The target is the Xcc1710-like domain-containing protein from Oxalobacter.

Target sequence: MNIEPENTGASQTVTAVTDETITINGTGYTHSLIVMPDMLPVLWPIHSFDELTLPDLIELEQYKPDIIVLGTGRKTRFLRQEETFLLLEKGILIECMNNRAACGAYNLIVAEDRHALLALIMEEMEEIKQ

Starting nanobody, numbered sequentially along the chain: EVQLVESGGGTVQPGGSLRLSCEVSGTGFYINGMGWDRQAPGKQRELVATIYVRGRTKYADSVKGRFAISRDKDKNTVYLEMNNLKPEDTAVYYCDVKSQYKDDGTDHDSWGQGTQVTVSS

The two are predicted to dock like this:
């Protein structure tokens, strides 16, 4: 019998991910999110990777994470090199990957007792009307 | 496929103004954002301005405060208001649409044929 207790119900982890929905502790979300183990998910008013700005990323430091895992949507995208250098000068570590990979990485980092912040972009799109 | 029709270019004196238009049409994809790139002779193409689905905007530092991007969603048209034009704004301006195919979500960027803007003293 495993005598080591598992901390369930207190830590926020990703329990499912699709292209349209991210599920955190059984609750589904369809908008961009900030996820950390010690608080409920927070709405992130970012609607596509291309609209993301350096100030938006610097603002995440308010949560004092050890590392930021940035979910860039369906496909992995990267920050410009000069943006990455500026963030690093401020001590802000960001790893960019698609949302599926980001959710997996976040769960692994949290399982290692590191203070990870998952910033997920759920892109808003529209159909062209004819 | 995305189809783009650009207009509004021309020649103006320094300090002048122009308004560029781009009408967007087509089927089989979603739009993430629309905007404008420019390319001056002998230089690399650069982003000028983008407007996203929810209305947030992004500008190159060189045009902030002088250019304004806007969108008429009913006409599928994006506009670039260019004010206080300078000789360094001389370039071909391309309408740029960022989209994803409905079938597989693959990113697809489209550009128009371009419209010339010339600012001469």
């Amino acid at each position: 019998m495993n005598i080591e207790p598992e901390n369930t119900g207190a830590s926020q982890t990703v329990t499912a991910v699709t292209d349209e929905t991210i599920t955190i502790n059984g609750t589904g979300y369809t908008h961009s999110l900030i996820v950390m183990p010690d608080m409920l998910p927070v709405l992130w008013p970012i609607h596509s990777f291309d609209e993301l700005t350096l100030p938006d990323l610097i603002e995440l430091e308010q949560y004092k994470p050890d590392i930021i895992v940035l979910g860039t949507g369906r496909k992995t995208r990267f920050l410009r090199q000069e943006e990455t250098f500026l963030l690093l000068e401020k001590g802000i570590l960001i790893e960019c990957m698609n949302n599926r990979a980001a959710c997996g990485a976040y769960n692994l980092i949290v399982a290692e007792d590191r203070h990870a912040l998952l910033a997920l972009i759920m892109e808003e799109m529209e159909e062209i009307k004819q | 496929e995305v189809q783009l029709v650009e207009s509004g270019g021309g020649t103006v004196q320094p300090g002048g103004s122009l308004r560029l238009s781009c009408e967007v049409s087509g089927t089989g994809f979603y739009i993430n954002g629309m905007g404008w790139d420019r390319q001056a002779p002998g230089k690399q193409r650069e982003l000028v301005a983008t407007i996203y689905v929810r209305g947030r905007t992004k500008y190159a530092d060189s045009v902030k405060g002088r250019f304004a991007i806007s969108r008429d969603k009913d006409k599928n048209t994006v506009y670039l208001e260019m004010n206080n034009l300078k000789p360094e704004d001389t370039a071909v301006y391309y309408c740029d649409v960022k989209s994803q195919y409905k079938d597989d979500g693959t990113d697809h960027d489209s550009w128009g044929q371009g419209t010339q803007v010339t600012v001469s003293s």

Nothing here is measured: all structures and outcomes are computed predictions.

What happens with Y to K at position 30, in the binder's CDR1, where the tyrosine rests against the target's M125, E126 and E127?

Predicted affinity is much higher, and this becomes the working design. K30 stays against M125 and E127, while the binder's CDR2 adds contacts with target D50 and E51. The lysine forms no salt bridge, but its positive charge probably suits the target's glutamate-rich tail.

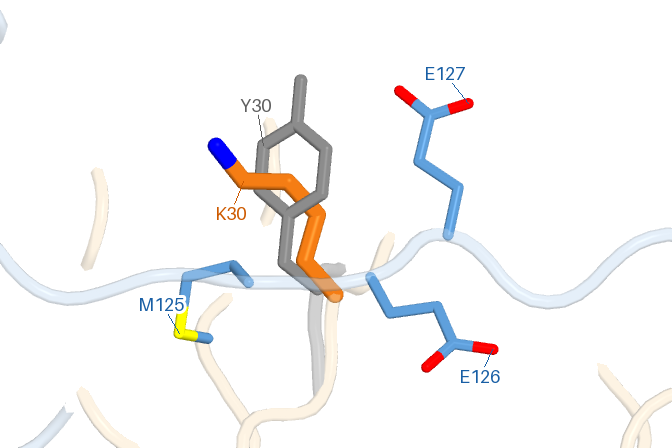
Y to K at position 30, with the old side chain in gray, the new one in orange and target M125, E126 and E127 in blue. Throughout, dashed lines are the polar contacts of just the one model drawn; the text goes by what most predictions agree on, which may be fewer bonds.

What about G to K at position 26, R to Y at position 56 and K to R at position 58? In CDR1, G26 grazes target I128. In CDR2, R56 holds target E51 and forms a salt bridge with D56, while K58 touches E51 and hydrogen-bonds to the target backbone at D50 and L52.

This step is expected to reduce affinity greatly. K26 still only grazes I128, R58 pairs with E51, and Y56 lies against target H47 instead of the acids. Losing the arginine at 56 is a plausible cause, though this step cannot separate the replacements.

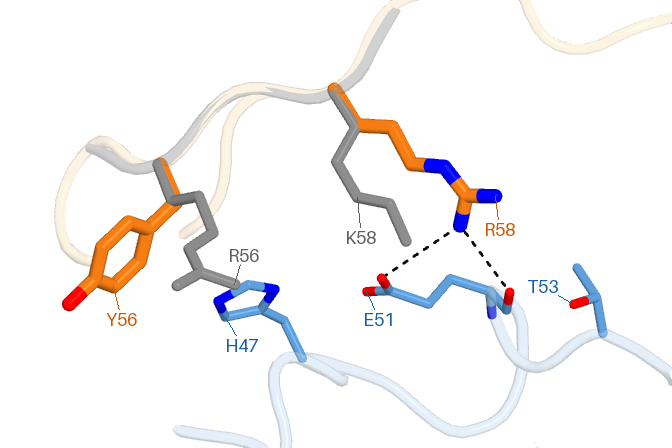
K to R at position 58 and R to Y at position 56, near target H47, E51 and T53.

In the binder's CDR3, Q100 leans on target M125. What does Q to R at position 100 do?

The variant is predicted to bind better, and the replacement is kept. R100 retains M125, lies against target R74 and forms a salt bridge with target E123. That pairing seems to outweigh the repulsion from R74.

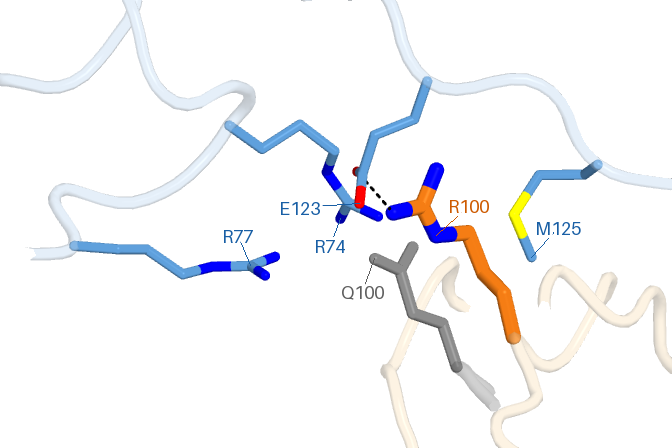
Q to R at position 100, among target R74, R77, E123 and M125.

How do N to S at position 32, R to K at position 56 and R to E at position 100 fare together? On the target, CDR1's N32 touches M125, R56 holds E51 and D56, and R100 meets R74, E123 and M125.

They underperform the working design in silico by a wide margin. S32 touches E123 and M125, K56 pairs with E51 but lacks the bridge to D56, and E100 has no bridge to E123. An acid at 100 probably suits this acidic neighborhood poorly, but the blame may be shared.

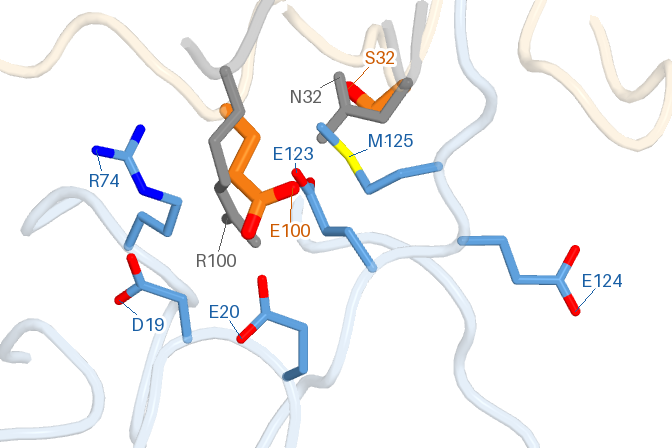
R to E at position 100 and N to S at position 32, near target R74, E123, E124 and M125.

CDR3's S99 only brushes target M125. What follows from S to N at position 99?

Predicted affinity is lower. N99 skims the target's S48, D50, R77, E123 and M125 without gripping any, and binder I31 and K73 lose contacts with target E126. The larger side chain may nudge the binder out of its fit with the tail.

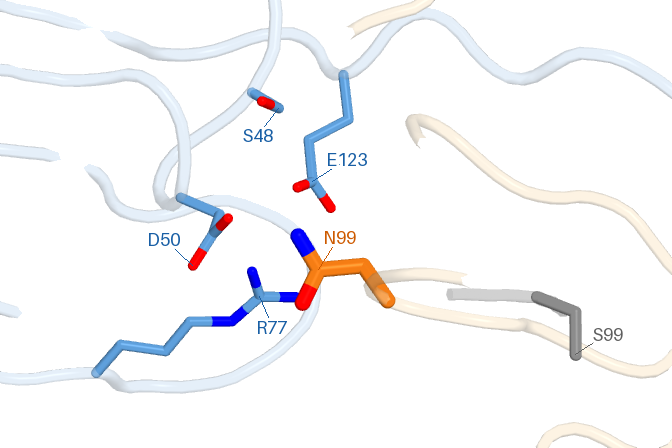
S to N at position 99, with target S48, D50, R77 and E123.

What is the effect of K to F at position 98, where the CDR3 lysine forms a salt bridge with target D50?

The design is predicted to bind far worse. F98 finds no stable partner, and binder V53 and K73 let go of target E126. An aromatic ring cannot balance the charge of D50, which likely explains much of the drop.

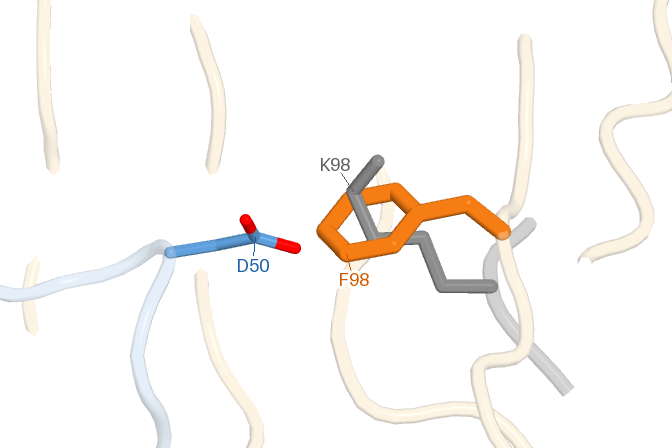
K to F at position 98, beside target D50.

Binder R56 hydrogen-bonds to the backbone of target E51 and pairs with target D56. What comes of R to E at position 56?

This replacement is expected to reduce affinity. The glutamate turns to target H47, touching it and forming a hydrogen bond, while binder Y52 stops resting on target D50. The target's helical acids probably repel the new negative charge, and H47 appears to offer too little in return.

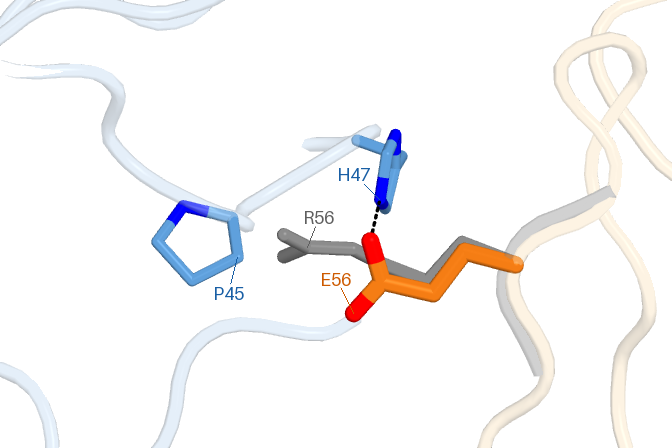
R to E at position 56, near target P45 and H47.

Suppose the binder takes Y to F at position 52, V to I at position 53 and Y to R at position 101. In CDR2, Y52 lies on target D50 and E51 and hydrogen-bonds to the D50 backbone, and V53 touches target E124 and E126. CDR3's Y101 has no lasting contact. How does the set perform?

It outperforms the working design in silico, and all three replacements carry forward. F52 keeps the ring contacts without the hydrogen bond, I53 also reaches target M125, and binder N32 gains a hydrogen bond to the E124 backbone. R101 has no steady partner. Fuller packing at 53 or extra positive charge could help, but neither is tested alone.

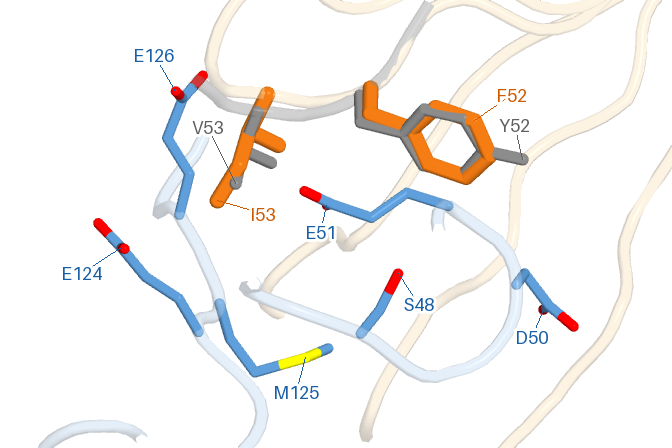
Y to F at position 52 and V to I at position 53, with target D50, E51, E124, M125 and E126.

What if K to Y at position 30 and F to Y at position 52 accompany K to R at position 102? K30 lies along target M125 to E127, F52 covers target D50 and E51, and CDR3's K102 pairs with E127.

Predicted affinity is lower. Both tyrosines keep those contacts, Y52 regains its bond to the D50 backbone, and R102 preserves the salt bridge, while binder N32 loses its bond to target E124. The contacts explain little here, though losing the charge at 30 fits the first step.

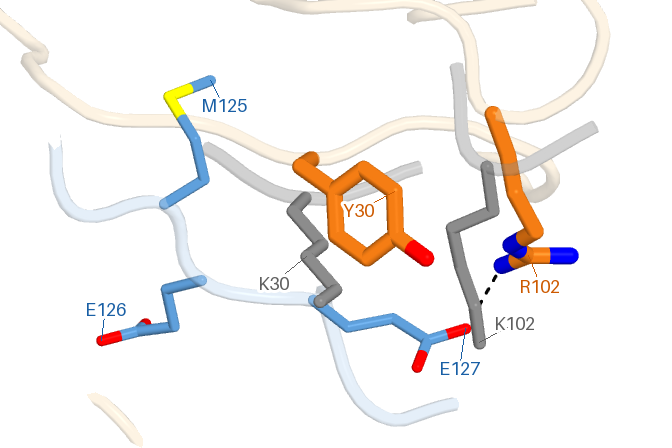
K to Y at position 30 and K to R at position 102, beside target M125, E126 and E127.

With the ring of binder F52 resting on target D50 and E51, what does F to N at position 52 bring?

It is expected to reduce affinity sharply. N52 hydrogen-bonds to E51 but gives up the packing that both phenylalanine and tyrosine provide. This suggests that a broad ring surface matters more here than a polar bond.

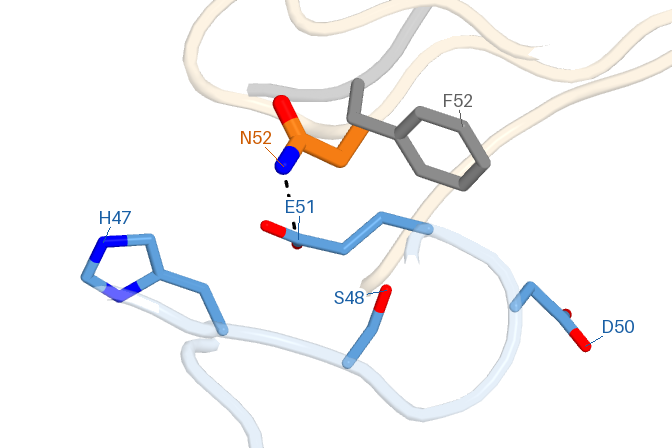
F to N at position 52, near target H47, S48, D50 and E51.

How does R to Y at position 56 fare alone, replacing the arginine that holds target E51 and D56?

The variant is predicted to bind much worse. Y56 settles against target H47, and binder F52 slips off target D50. As with glutamate, leaving the acidic patch is the likely cost, though the contacts do not clearly explain why tyrosine brings the larger drop.

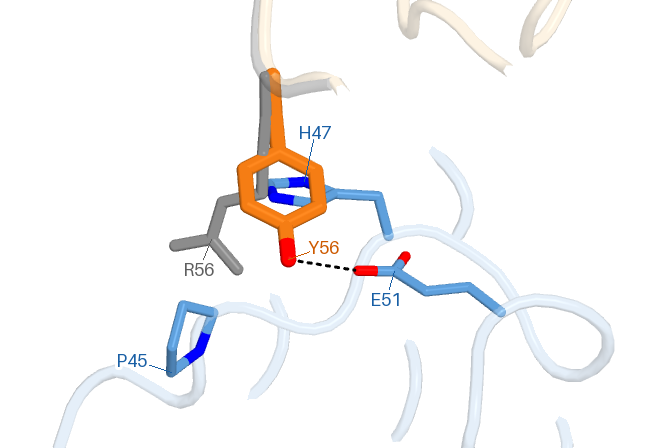
R to Y at position 56, with target P45, H47 and E51.

In CDR3, the backbone of G105 hydrogen-bonds to target R74. What happens with G to Q at position 105?

Predicted affinity is about the same, so the working design keeps glycine. Q105 makes the same backbone bond, and its side chain adds no contact, which probably accounts for the indifference.

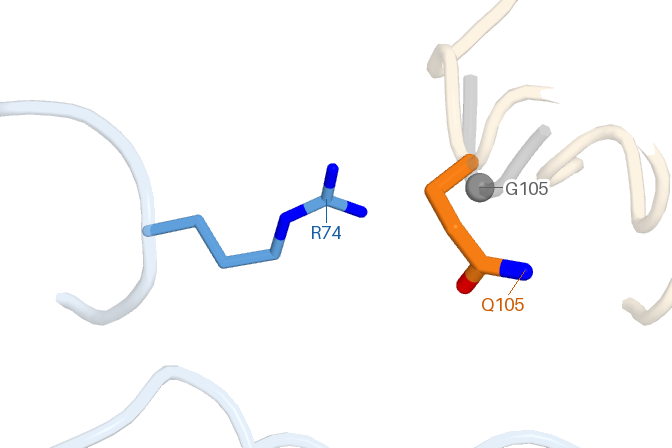
G to Q at position 105, beside target R74.

What results from K to Y at position 30, R to Q at position 100 and R to Y at position 101? K30 lines target M125 to E127, R100 touches target R74 and M125 and pairs with E123, and R101 has no regular partner.

This return to the starting residues underperforms in silico. Y30 covers the same stretch, Q100 keeps only M125, and Y101 remains unengaged. The lost bridge to E123 and the reduced positive charge may both contribute.

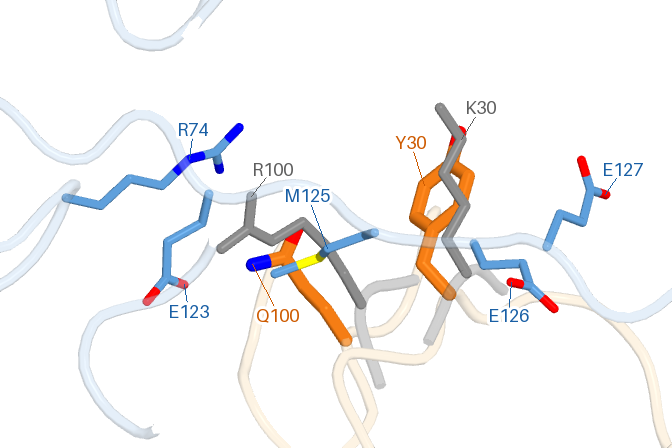
K to Y at position 30 and R to Q at position 100, with target R74, E123, M125, E126 and E127.

Binder R56, K98 and K102 form salt bridges with target D56, D50 and E127, respectively. What about R to Y at position 56, K to N at position 98 and K to R at position 102?

Predicted affinity is far lower. The complex cannot be modelled reliably, so no new contacts can be described. Removing the charges at 56 and 98 is a reasonable suspect, given the earlier single replacements there.

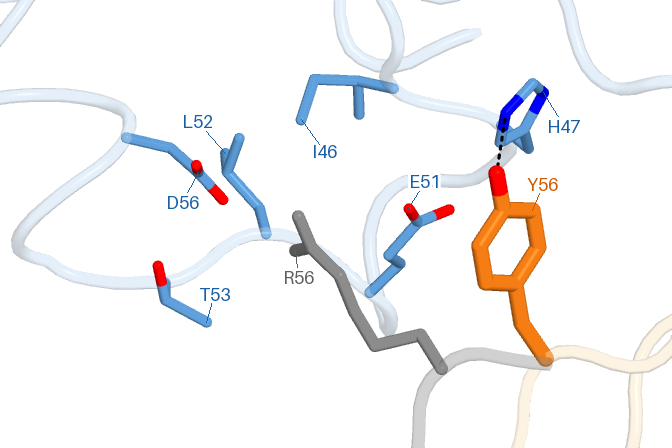
R to Y at position 56, with target H47, E51, L52 and D56.

Binder N32 touches target M125 and hydrogen-bonds to the target backbone at E124. What does N to S at position 32 do by itself?

It leaves predicted affinity essentially unchanged, and asparagine stays. S32 keeps the M125 contact without the hydrogen bond, suggesting that this bond contributes little.

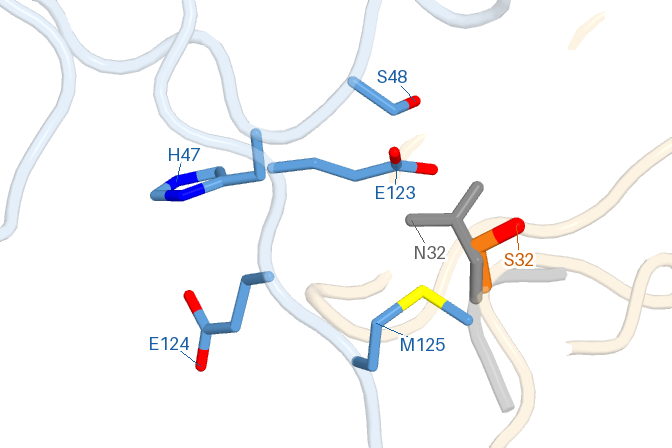
N to S at position 32, near target S48, E123, E124 and M125.

Which design comes out best overall?

It is the working design carrying Y to K at position 30, Y to F at position 52, V to I at position 53, Q to R at position 100 and Y to R at position 101. It is predicted to bind far better than the starting nanobody, with a confidently modelled interface.

Final sequence: EVQLVESGGGTVQPGGSLRLSCEVSGTGFKINGMGWDRQAPGKQRELVATIFIRGRTKYADSVKGRFAISRDKDKNTVYLEMNNLKPEDTAVYYCDVKSRRKDDGTDHDSWGQGTQVTVSS

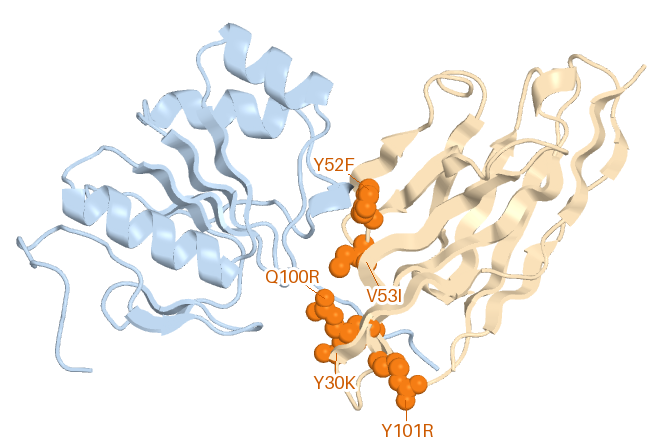
The whole final complex, with the target in pale blue, the binder in pale orange and the side chains that differ from the start as orange spheres.

What does this target want from a binder?

The predictions favor positive side chains facing two acidic regions. At the target's helical D50, E51 and D56, they favor arginine at binder position 56, lysine at 98 and an aromatic ring at 52, with binder K58 bonding to the nearby backbone.

Along the target's tail, from E123 to Q130, they favor lysine at 30 and arginine at 100. Binder R54 pairs with target E124, framework R71 and K73 with E126, and K102 with E127. Hydrophobic F29, I31 and I53 of the binder supply packing, and I31 also bonds backbone to backbone with E126. These supporting roles come from the modelled structure rather than from single replacements.

Serine at 32 and glutamine at 105 are tolerated. The predictions disfavor enlarging S99 to asparagine, trading the ring at 52 for a small polar group, and removing or reversing the positive charges at 56, 98 and 100.